# Nanobody mutations along a strand edge of a bacterial alpha-mannosidase

The site on this bacterial alpha-mannosidase posed a mixed chemical problem. An exposed strand offered backbone groups for hydrogen bonding, a hydrophobic patch lay beside it, and polar side chains bordered both. A binder had to cover the nonpolar surface without leaving polar groups buried and unpaired. All structures and binding effects described here came from computation, not measurement.

Target sequence: MFNQALVIEAVKLAEDGSGDVIVRLYESLGERSTGLITANFESRMVQSVDLLERPVEAPGVKPGVGAAELTLRPFQLVTLRFSR

Starting nanobody: QVQLQESGGGLVQPGGSLRLSCAASGFTSSNYAVGWFRQAPGKEREFVAASNWNGRNTNYADSVKGRFTISTDNAKNTVYLQMNSLNSGDTAVYYCAASRNGIVIFSTASRYEYWGQGTQVTVSS

Computed backbone of the complex, before any changes:
Amino acid sequence: MFNQALVIEAVKLAEDGSGDVIVRLYESLGERSTGLITANFESRMVQSVDLLERPVEAPGVKPGVGAAELTLRPFQLVTLRFSR
Amino acid sequence: QVQLQESGGGLVQPGGSLRLSCAASGFTSSNYAVGWFRQAPGKEREFVAASNWNGRNTNYADSVKGRFTISTDNAKNTVYLQMNSLNSGDTAVYYCAASRNGIVIFSTASRYEYWGQGTQVTVSS
């Protein structure tokens, strides 16, 4: 019975065979929502990517080593790449 | 078979300190996330603090930042919450949570599969 503001929609391996992990998520409550997303594996960088899985800047995503800080707008969708 | 047991709750004066413990059993790996959530009477459960088990990344709710510290002890399979400078707004049942998910949003309760039964913390003047 938990309301969850940030919802992970998909987790997959990157298309280029690198072993990197791609995560798609969105804000689900229609408000400005914050969070820190991380992995249980070591990651050199966590950053937003486009549909070709290439690094881009996305509003409200602060990339980082091992984690990314998220401040998403209502219903904002983001795709993240966890570089290994 | 995975079990989390909280302890260390109690009655404390405003400005006081308390350390909560959460003993974890049934985990065979140290690659998981641990967190603390709390629920005050008449309110929804809210995020307090979380960390990767190895301390790699840590996150705190704004309301406790600078006052609370989460930590882990691998030898004892125990996660701690050190609570300093307590005030009446900290009165709640505190829950320990854990997740084996590869990806976790620390503040998102639905990402945690395992929960303790809670320990009461009461801050009274």

Residues were numbered sequentially along each chain, not by an antibody scheme. In the starting model, CDR3 ran along the target strand, with the backbones of Gly102, Val104 and Phe106 hydrogen-bonded to those of target Asn40, Thr38 and Leu36, respectively. Between them, Ile103 and Ile105 reached into the hydrophobic patch. From CDR2, Asn52 and Asn57 hydrogen-bonded to target Thr38.

Each nanobody mutant was compared with its parent, the best design up to that point.

## Leucine in place of Asn31, aspartate in place of Thr108

The predicted effect was negative. In CDR1, position 31 lost its faint contact with target Asn40, while in CDR3, Asp108 only grazed target Gln4, against which threonine had packed. New hydrogen bonds from binder Tyr32 to target Thr38 and Ala39 apparently did not compensate.

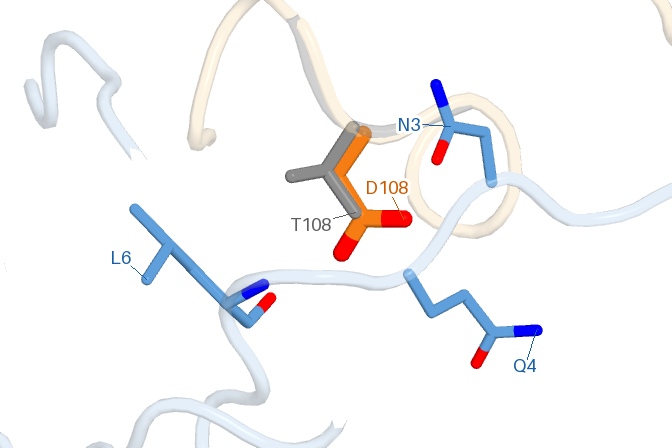
Aspartate in place of Thr108 near target Gln4 and Leu6, with the old side chain gray, the new one orange and target residues blue. Dashes in these pictures mark polar contacts in a single prediction; the text follows the consensus of the predictions, so the two can differ.

## Methionine in place of Ile105, arginine in place of Ser107

This mutant underperformed badly in silico and could not be placed reliably on the target. Ile105 had rested against target Leu6, Ile8 and Ile37, and Ser107 had skimmed target Thr34 and Gly35. Flexible methionine or bulky, charged arginine may have disturbed that fit.

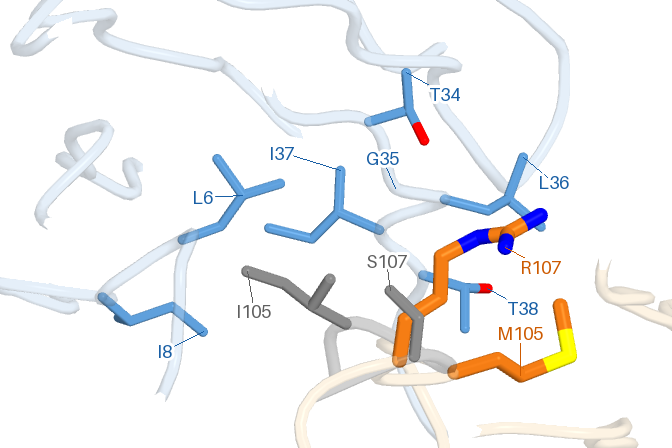
Methionine in place of Ile105 and arginine in place of Ser107, overlaid on the parent pose near target Leu6, Thr34 and Ile37.

## Glutamine in place of Gly102, phenylalanine in place of Ile105

The modelled interaction became much weaker. Gln102 kept the backbone bond to target Asn40 and added packing against target Phe41. Phe105 still met target Leu6 and Ile37 but lost Ile8, suggesting that a flat ring fitted the patch poorly, although glutamine may also have contributed.

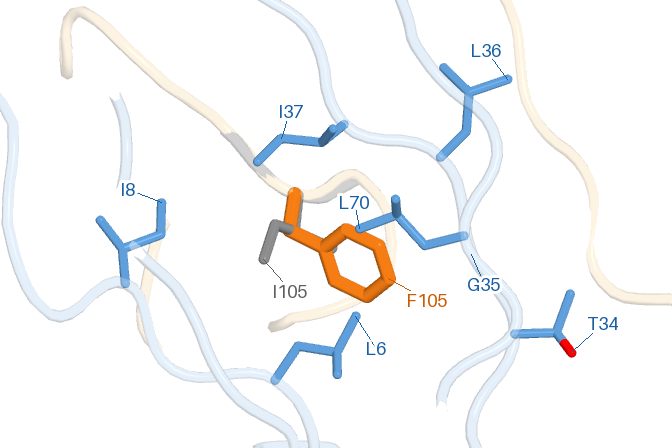
Phenylalanine in place of Ile105, beside target Leu6, Ile8 and Ile37.

## Histidine in place of Asn101, phenylalanine in place of Ile103

These mutations were expected to reduce affinity sharply, and no dependable binding geometry emerged. Asn101 had been peripheral, whereas Ile103 had nestled among target Ile8, Val11, Val23, Ile37, Ala39, Phe41 and Phe82. That pocket may have been too tight for an aromatic ring.

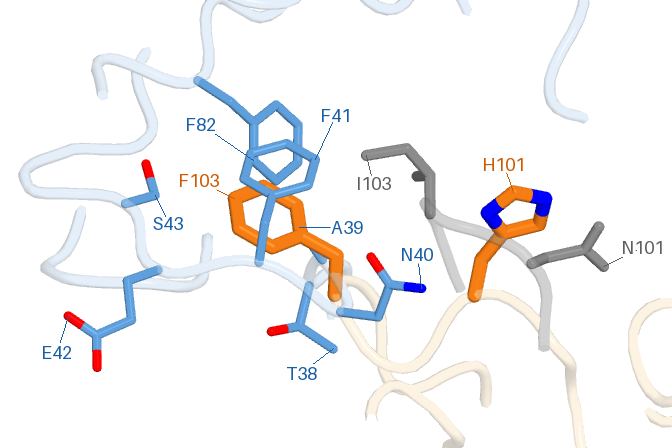
Histidine in place of Asn101 and phenylalanine in place of Ile103, overlaid on the parent pose near target Asn40, Phe41 and Phe82.

## Tyrosine in place of Asn57, glutamine in place of Phe106

The pair had a strongly negative predicted effect, leaving the binding mode uncertain. Asn57 had hydrogen-bonded to target Thr38, and Phe106 had covered target Leu36 and Thr38. Replacing both plausibly removed polar and nonpolar support from the same stretch of strand.

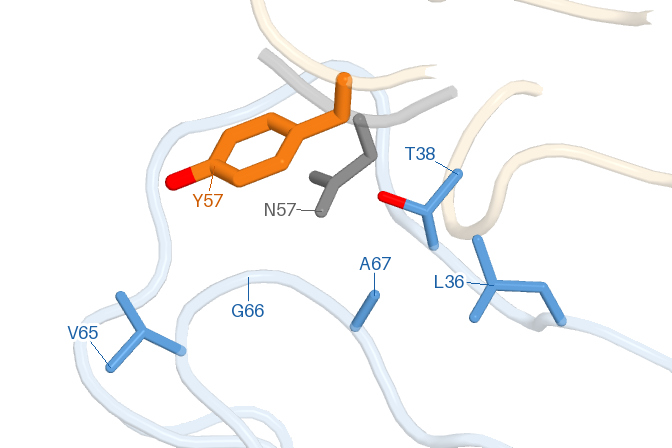
Tyrosine in place of Asn57, overlaid on the parent pose near target Thr38 and Ala67.

## Aspartate in place of Asn101, arginine in place of Ile105

Computed binding fell steeply, and the complex could not be modelled with confidence. Asn101 had only brushed target Asn40, so the likelier cause was arginine, whose charge would be costly to bury among the hydrocarbon side chains around Ile105.

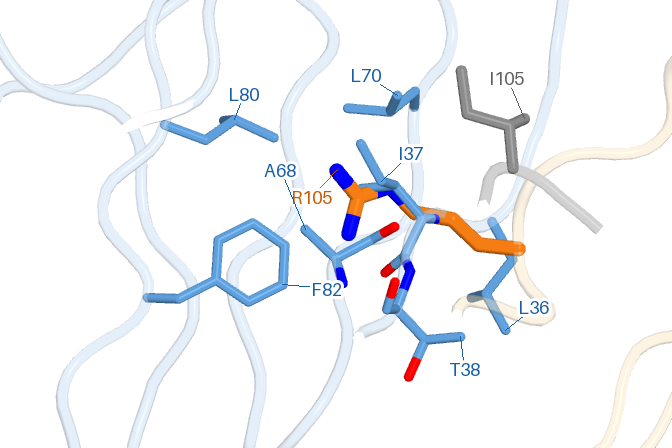
Arginine in place of Ile105, overlaid on the parent pose near target Ile37, Leu70 and Phe82.

## Tyrosine in place of Arg56, threonine in place of Val104

In silico, the mutant fell far short of the parent and had no reliable pose. Arg56 in CDR2 had loosely bordered target Ala39 through Glu42. Threonine could in principle preserve Val104's backbone bond to target Thr38, so the old contacts did not explain the loss.

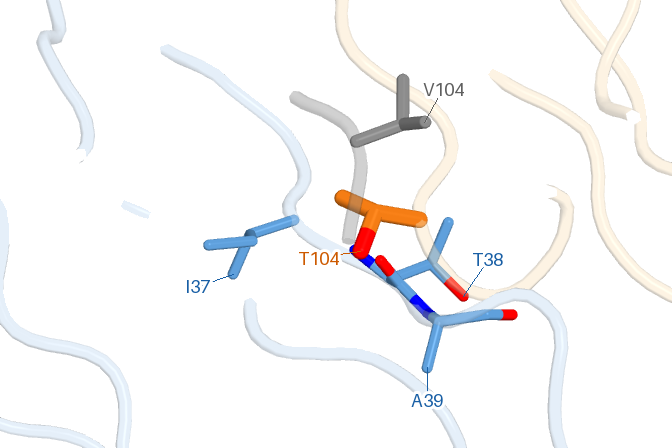
Threonine in place of Val104, overlaid on the parent pose near target Ile37, Thr38 and Ala39.

## Leucine in place of Ile105, asparagine in place of Ser110

A large reduction in affinity was predicted, with no trustworthy placement. Leucine matches isoleucine in size but branches farther from the backbone, which may have spoiled the packing. Lengthening Ser110 could also have disrupted its hydrogen bond to target Gln4.

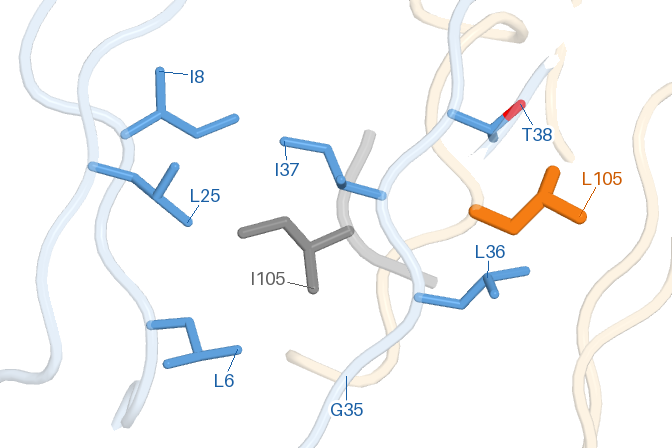
Leucine in place of Ile105, overlaid on the parent pose near target Leu6, Ile8 and Ile37.

## Phenylalanine in place of Asn101, leucine in place of Ile103

The modelled interaction weakened greatly, and its geometry was unresolved. Leucine kept position 103 hydrophobic, so the pocket may have required isoleucine's particular shape. The ring introduced near target Asn40 remained an alternative explanation.

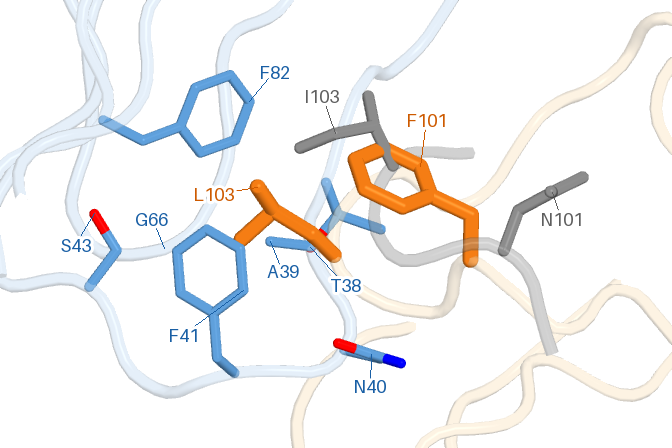
Phenylalanine in place of Asn101 and leucine in place of Ile103, overlaid on the parent pose near target Asn40, Phe41 and Phe82.

## Methionine in place of Arg100, histidine in place of Asn101

This mutant outperformed the starting design in silico and became the parent. Both original CDR3 residues had only grazed target Asn40. Met100 made no lasting contact, but the His101 backbone hydrogen-bonded to that asparagine, and binder Thr108 gained a bond to the backbone of target Leu6.

Neither new bond used a mutated side chain, suggesting that the pair helped by reseating the loop. The result also pointed to Phe103 as the likely liability in the earlier His101 mutant.

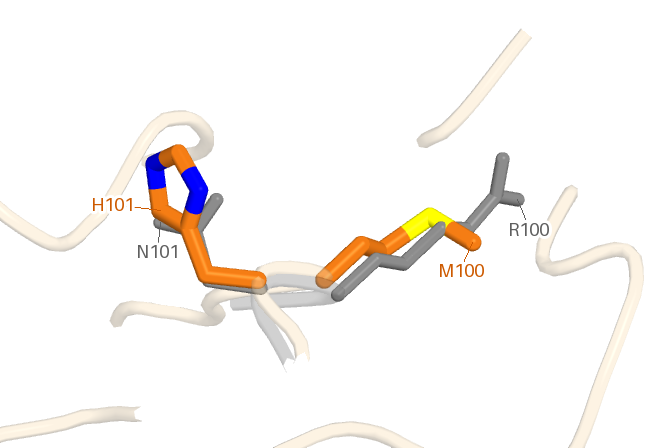
Methionine in place of Arg100 and histidine in place of Asn101, with no target residue near enough to draw.

## Lysine in place of Arg56, valine in place of Ile105

The predicted effect was roughly neutral, and the parent was retained. Lys56 hydrogen-bonded to the backbone of target Phe41, while binder Thr108 lost its packing against target Gln4. Val105 preserved the contacts with target Leu6, Ile8 and Ile37. Like isoleucine, valine branches at the beta carbon and favors extended strands, which may explain its tolerance here.

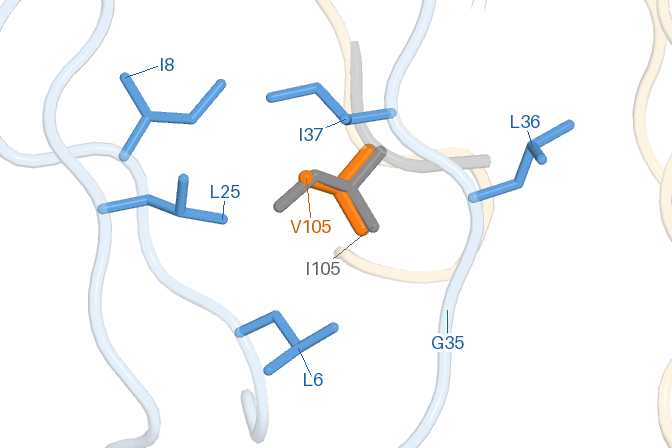
Valine in place of Ile105, beside target Leu6, Ile8 and Ile37.

## Glutamine in place of Tyr32, tyrosine in place of Phe106

Affinity was expected to drop substantially, and no convincing complex formed in the model. Tyr32 in CDR1 had scarcely reached target Asn40 but may have supported the neighboring loops. Alternatively, the added hydroxyl at position 106 may have hindered ring packing over target Leu36 and Thr38.

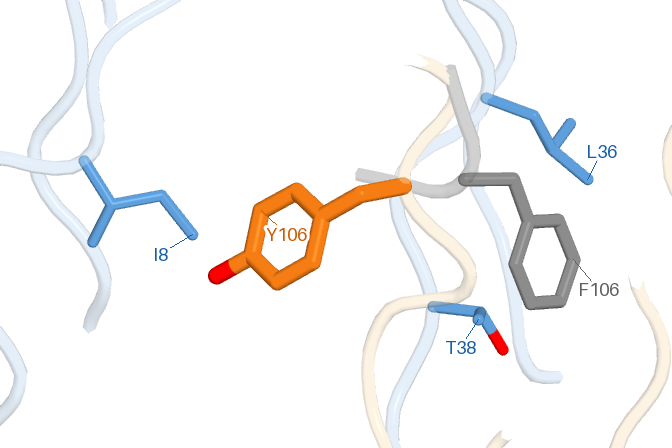
Tyrosine in place of Phe106, overlaid on the parent pose near target Ile8, Leu36 and Thr38.

## Asparagine in place of Ser99, leucine in place of Ala109

These CDR3 mutations made the modelled interaction far weaker. Leu109 still packed against target Phe2, but framework Arg45 no longer did, and position 99 lost its light contact with target Asn40. Binder Asn52 and Asn57 lost hydrogen bonds to target Asn40 and Thr38, respectively. Added packing by binder Asn57 and Val104 seemed a poor substitute.

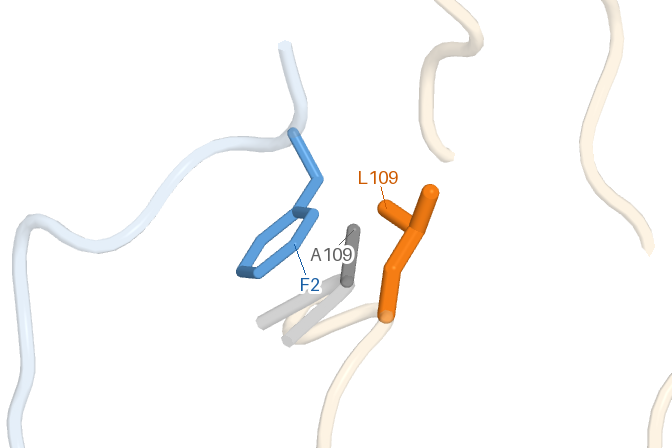
Leucine in place of Ala109, beside target Phe2.

## Histidine in place of Arg56, serine in place of Val104

The mutant underperformed severely in silico, with its orientation undetermined. As with threonine, a polar replacement for Val104 accompanied a large loss, hinting that valine helped hold its backbone against target Thr38. Both mutants also put a ring at position 56, however, so the causes could not be separated.

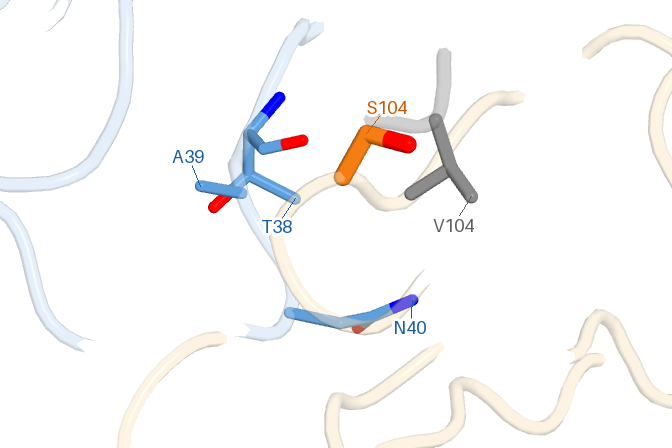
Serine in place of Val104, overlaid on the parent pose near target Thr38, Ala39 and Asn40.

## Isoleucine in place of Phe106, tyrosine in place of Ala109

The predicted effect was strongly negative. Ile106 retained the backbone bond and packing with target Leu36 but no longer covered target Thr38, perhaps lacking the ring's reach. Tyr109 left target Phe2 and merely brushed Met1. Despite new CDR2 packing, hydrogen bonds disappeared from binder Asn52 and His101 to target Asn40, and from binder Asn57 to target Thr38.

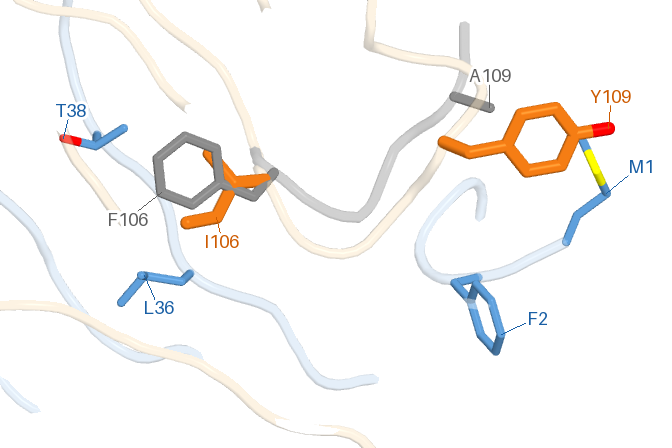
Isoleucine in place of Phe106 and tyrosine in place of Ala109, with target Met1, Phe2, Leu36 and Thr38.

## Leucine in place of both Ile105 and Ser107

Modelled binding weakened. Leu105 touched the same target residues as isoleucine, and Leu107 remained marginal. Binder Trp53 and Ser99 gained contacts with target Asn40, but binder Asn52, Asn57 and Thr108 lost hydrogen bonds to target Asn40, Thr38 and Leu6, respectively. Accommodating the leucines may have shifted the wider interface.

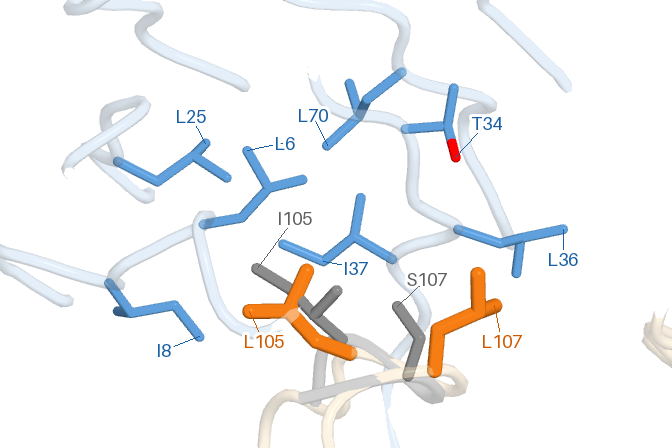
Leucine in place of both Ile105 and Ser107, near target Leu6, Ile8, Thr34 and Ile37.

## Valine in place of Asn31, glycine in place of Asn59

This combination was expected to reduce affinity. In the parent, Asn31 lay against target Asn40, and Asn59 of CDR2 against target Leu36. Neither replacement held its contact, and binder Asn52 and His101 lost their bonds to target Asn40. These losses probably outweighed new packing by binder Tyr32 and Ser110.

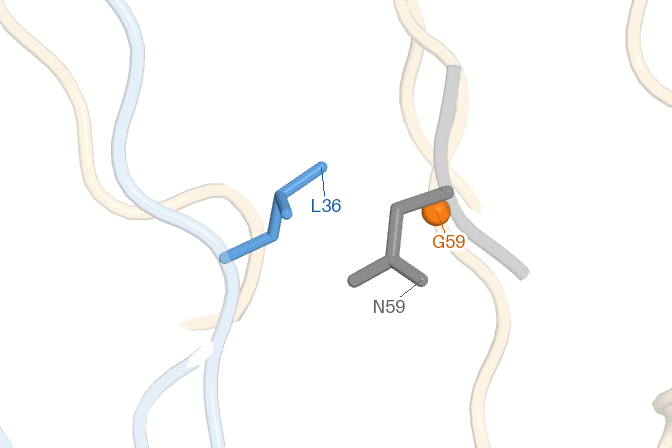
Glycine in place of Asn59, beside target Leu36.

## Leucine in place of Gly102, tyrosine in place of Ile103

The computed interaction was much weaker, and no credible pose was found. Leucine added bulk where glycine had paired with the backbone of target Asn40, while tyrosine brought a large, polar-tipped ring to the pocket position. Either could have kept CDR3 from seating.

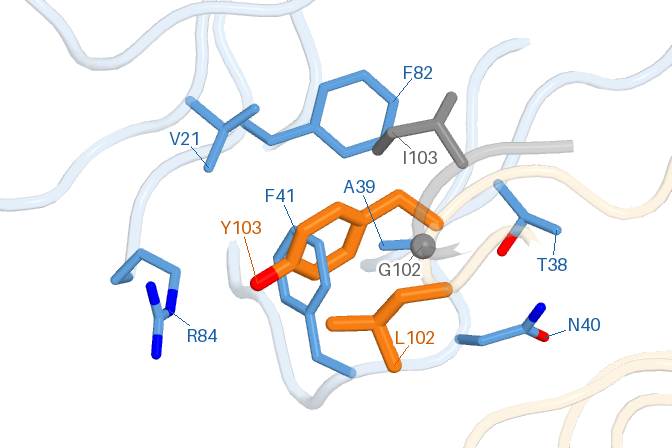
Leucine in place of Gly102 and tyrosine in place of Ile103, overlaid on the parent pose near target Asn40, Phe41 and Phe82.

## Aspartate in place of Asn31, methionine in place of Ala109

The predicted effect was positive, and both mutations were kept. Aspartate, close to asparagine in shape, maintained the packing against target Asn40 that leucine and valine had lacked. Met109 made no stable contact, and both this position and binder Trp115 lost their packing against target Phe2. Binder Asn57 gained contact with target Ala67 while retaining its hydrogen bond. These changes did not clearly explain the gain.

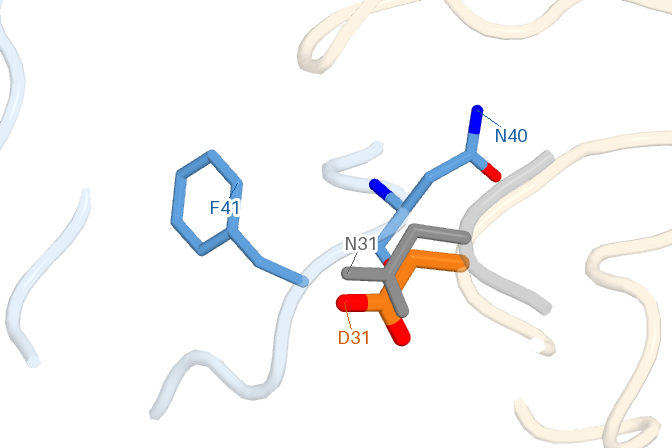
Aspartate in place of Asn31, beside target Asn40 and Phe41.

## The resulting design and the preferences of the site

The best design overall carried aspartate in place of Asn31, methionine in place of Arg100, histidine in place of Asn101 and methionine in place of Ala109. It outperformed the starting nanobody in silico, with a confidently predicted interface.

Final sequence: QVQLQESGGGLVQPGGSLRLSCAASGFTSSDYAVGWFRQAPGKEREFVAASNWNGRNTNYADSVKGRFTISTDNAKNTVYLQMNSLNSGDTAVYYCAASMHGIVIFSTMSRYEYWGQGTQVTVSS

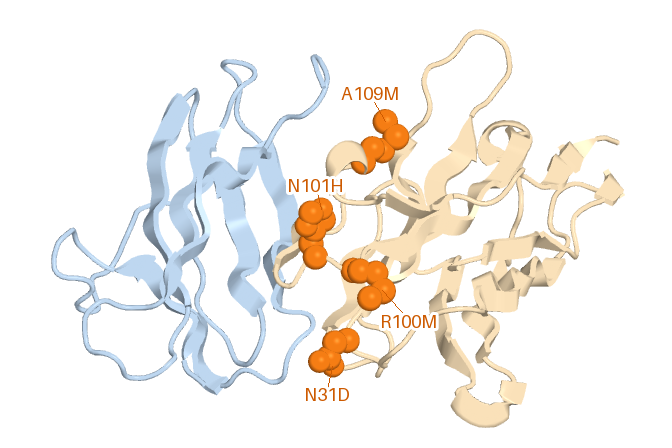
The whole final complex, with the target pale blue, the binder pale orange and side chains that differ from the start as orange spheres.

The predictions favored an intact CDR3 core, with Gly102, Val104 and Phe106 pairing their backbones with the target strand. They favored isoleucine at 103 for the hydrophobic pocket, beta-branched isoleucine or valine at 105, and phenylalanine at 106 to span target Leu36 and Thr38. Around that core, the preferred designs kept small polar side chains: Asn52 and Asn57 at target Thr38, Thr108 and Ser110 at target Gln4, and asparagine or aspartate at 31 beside target Asn40.

Because mutations came in pairs, these individual preferences remained inferences. The models argued against aromatic rings or leucine at 103 and 105, long or charged side chains at 105, polar ones at 104 and 106, and trading CDR2 hydrogen bonds for extra packing. Predicted gains came from peripheral mutations that left the core in place.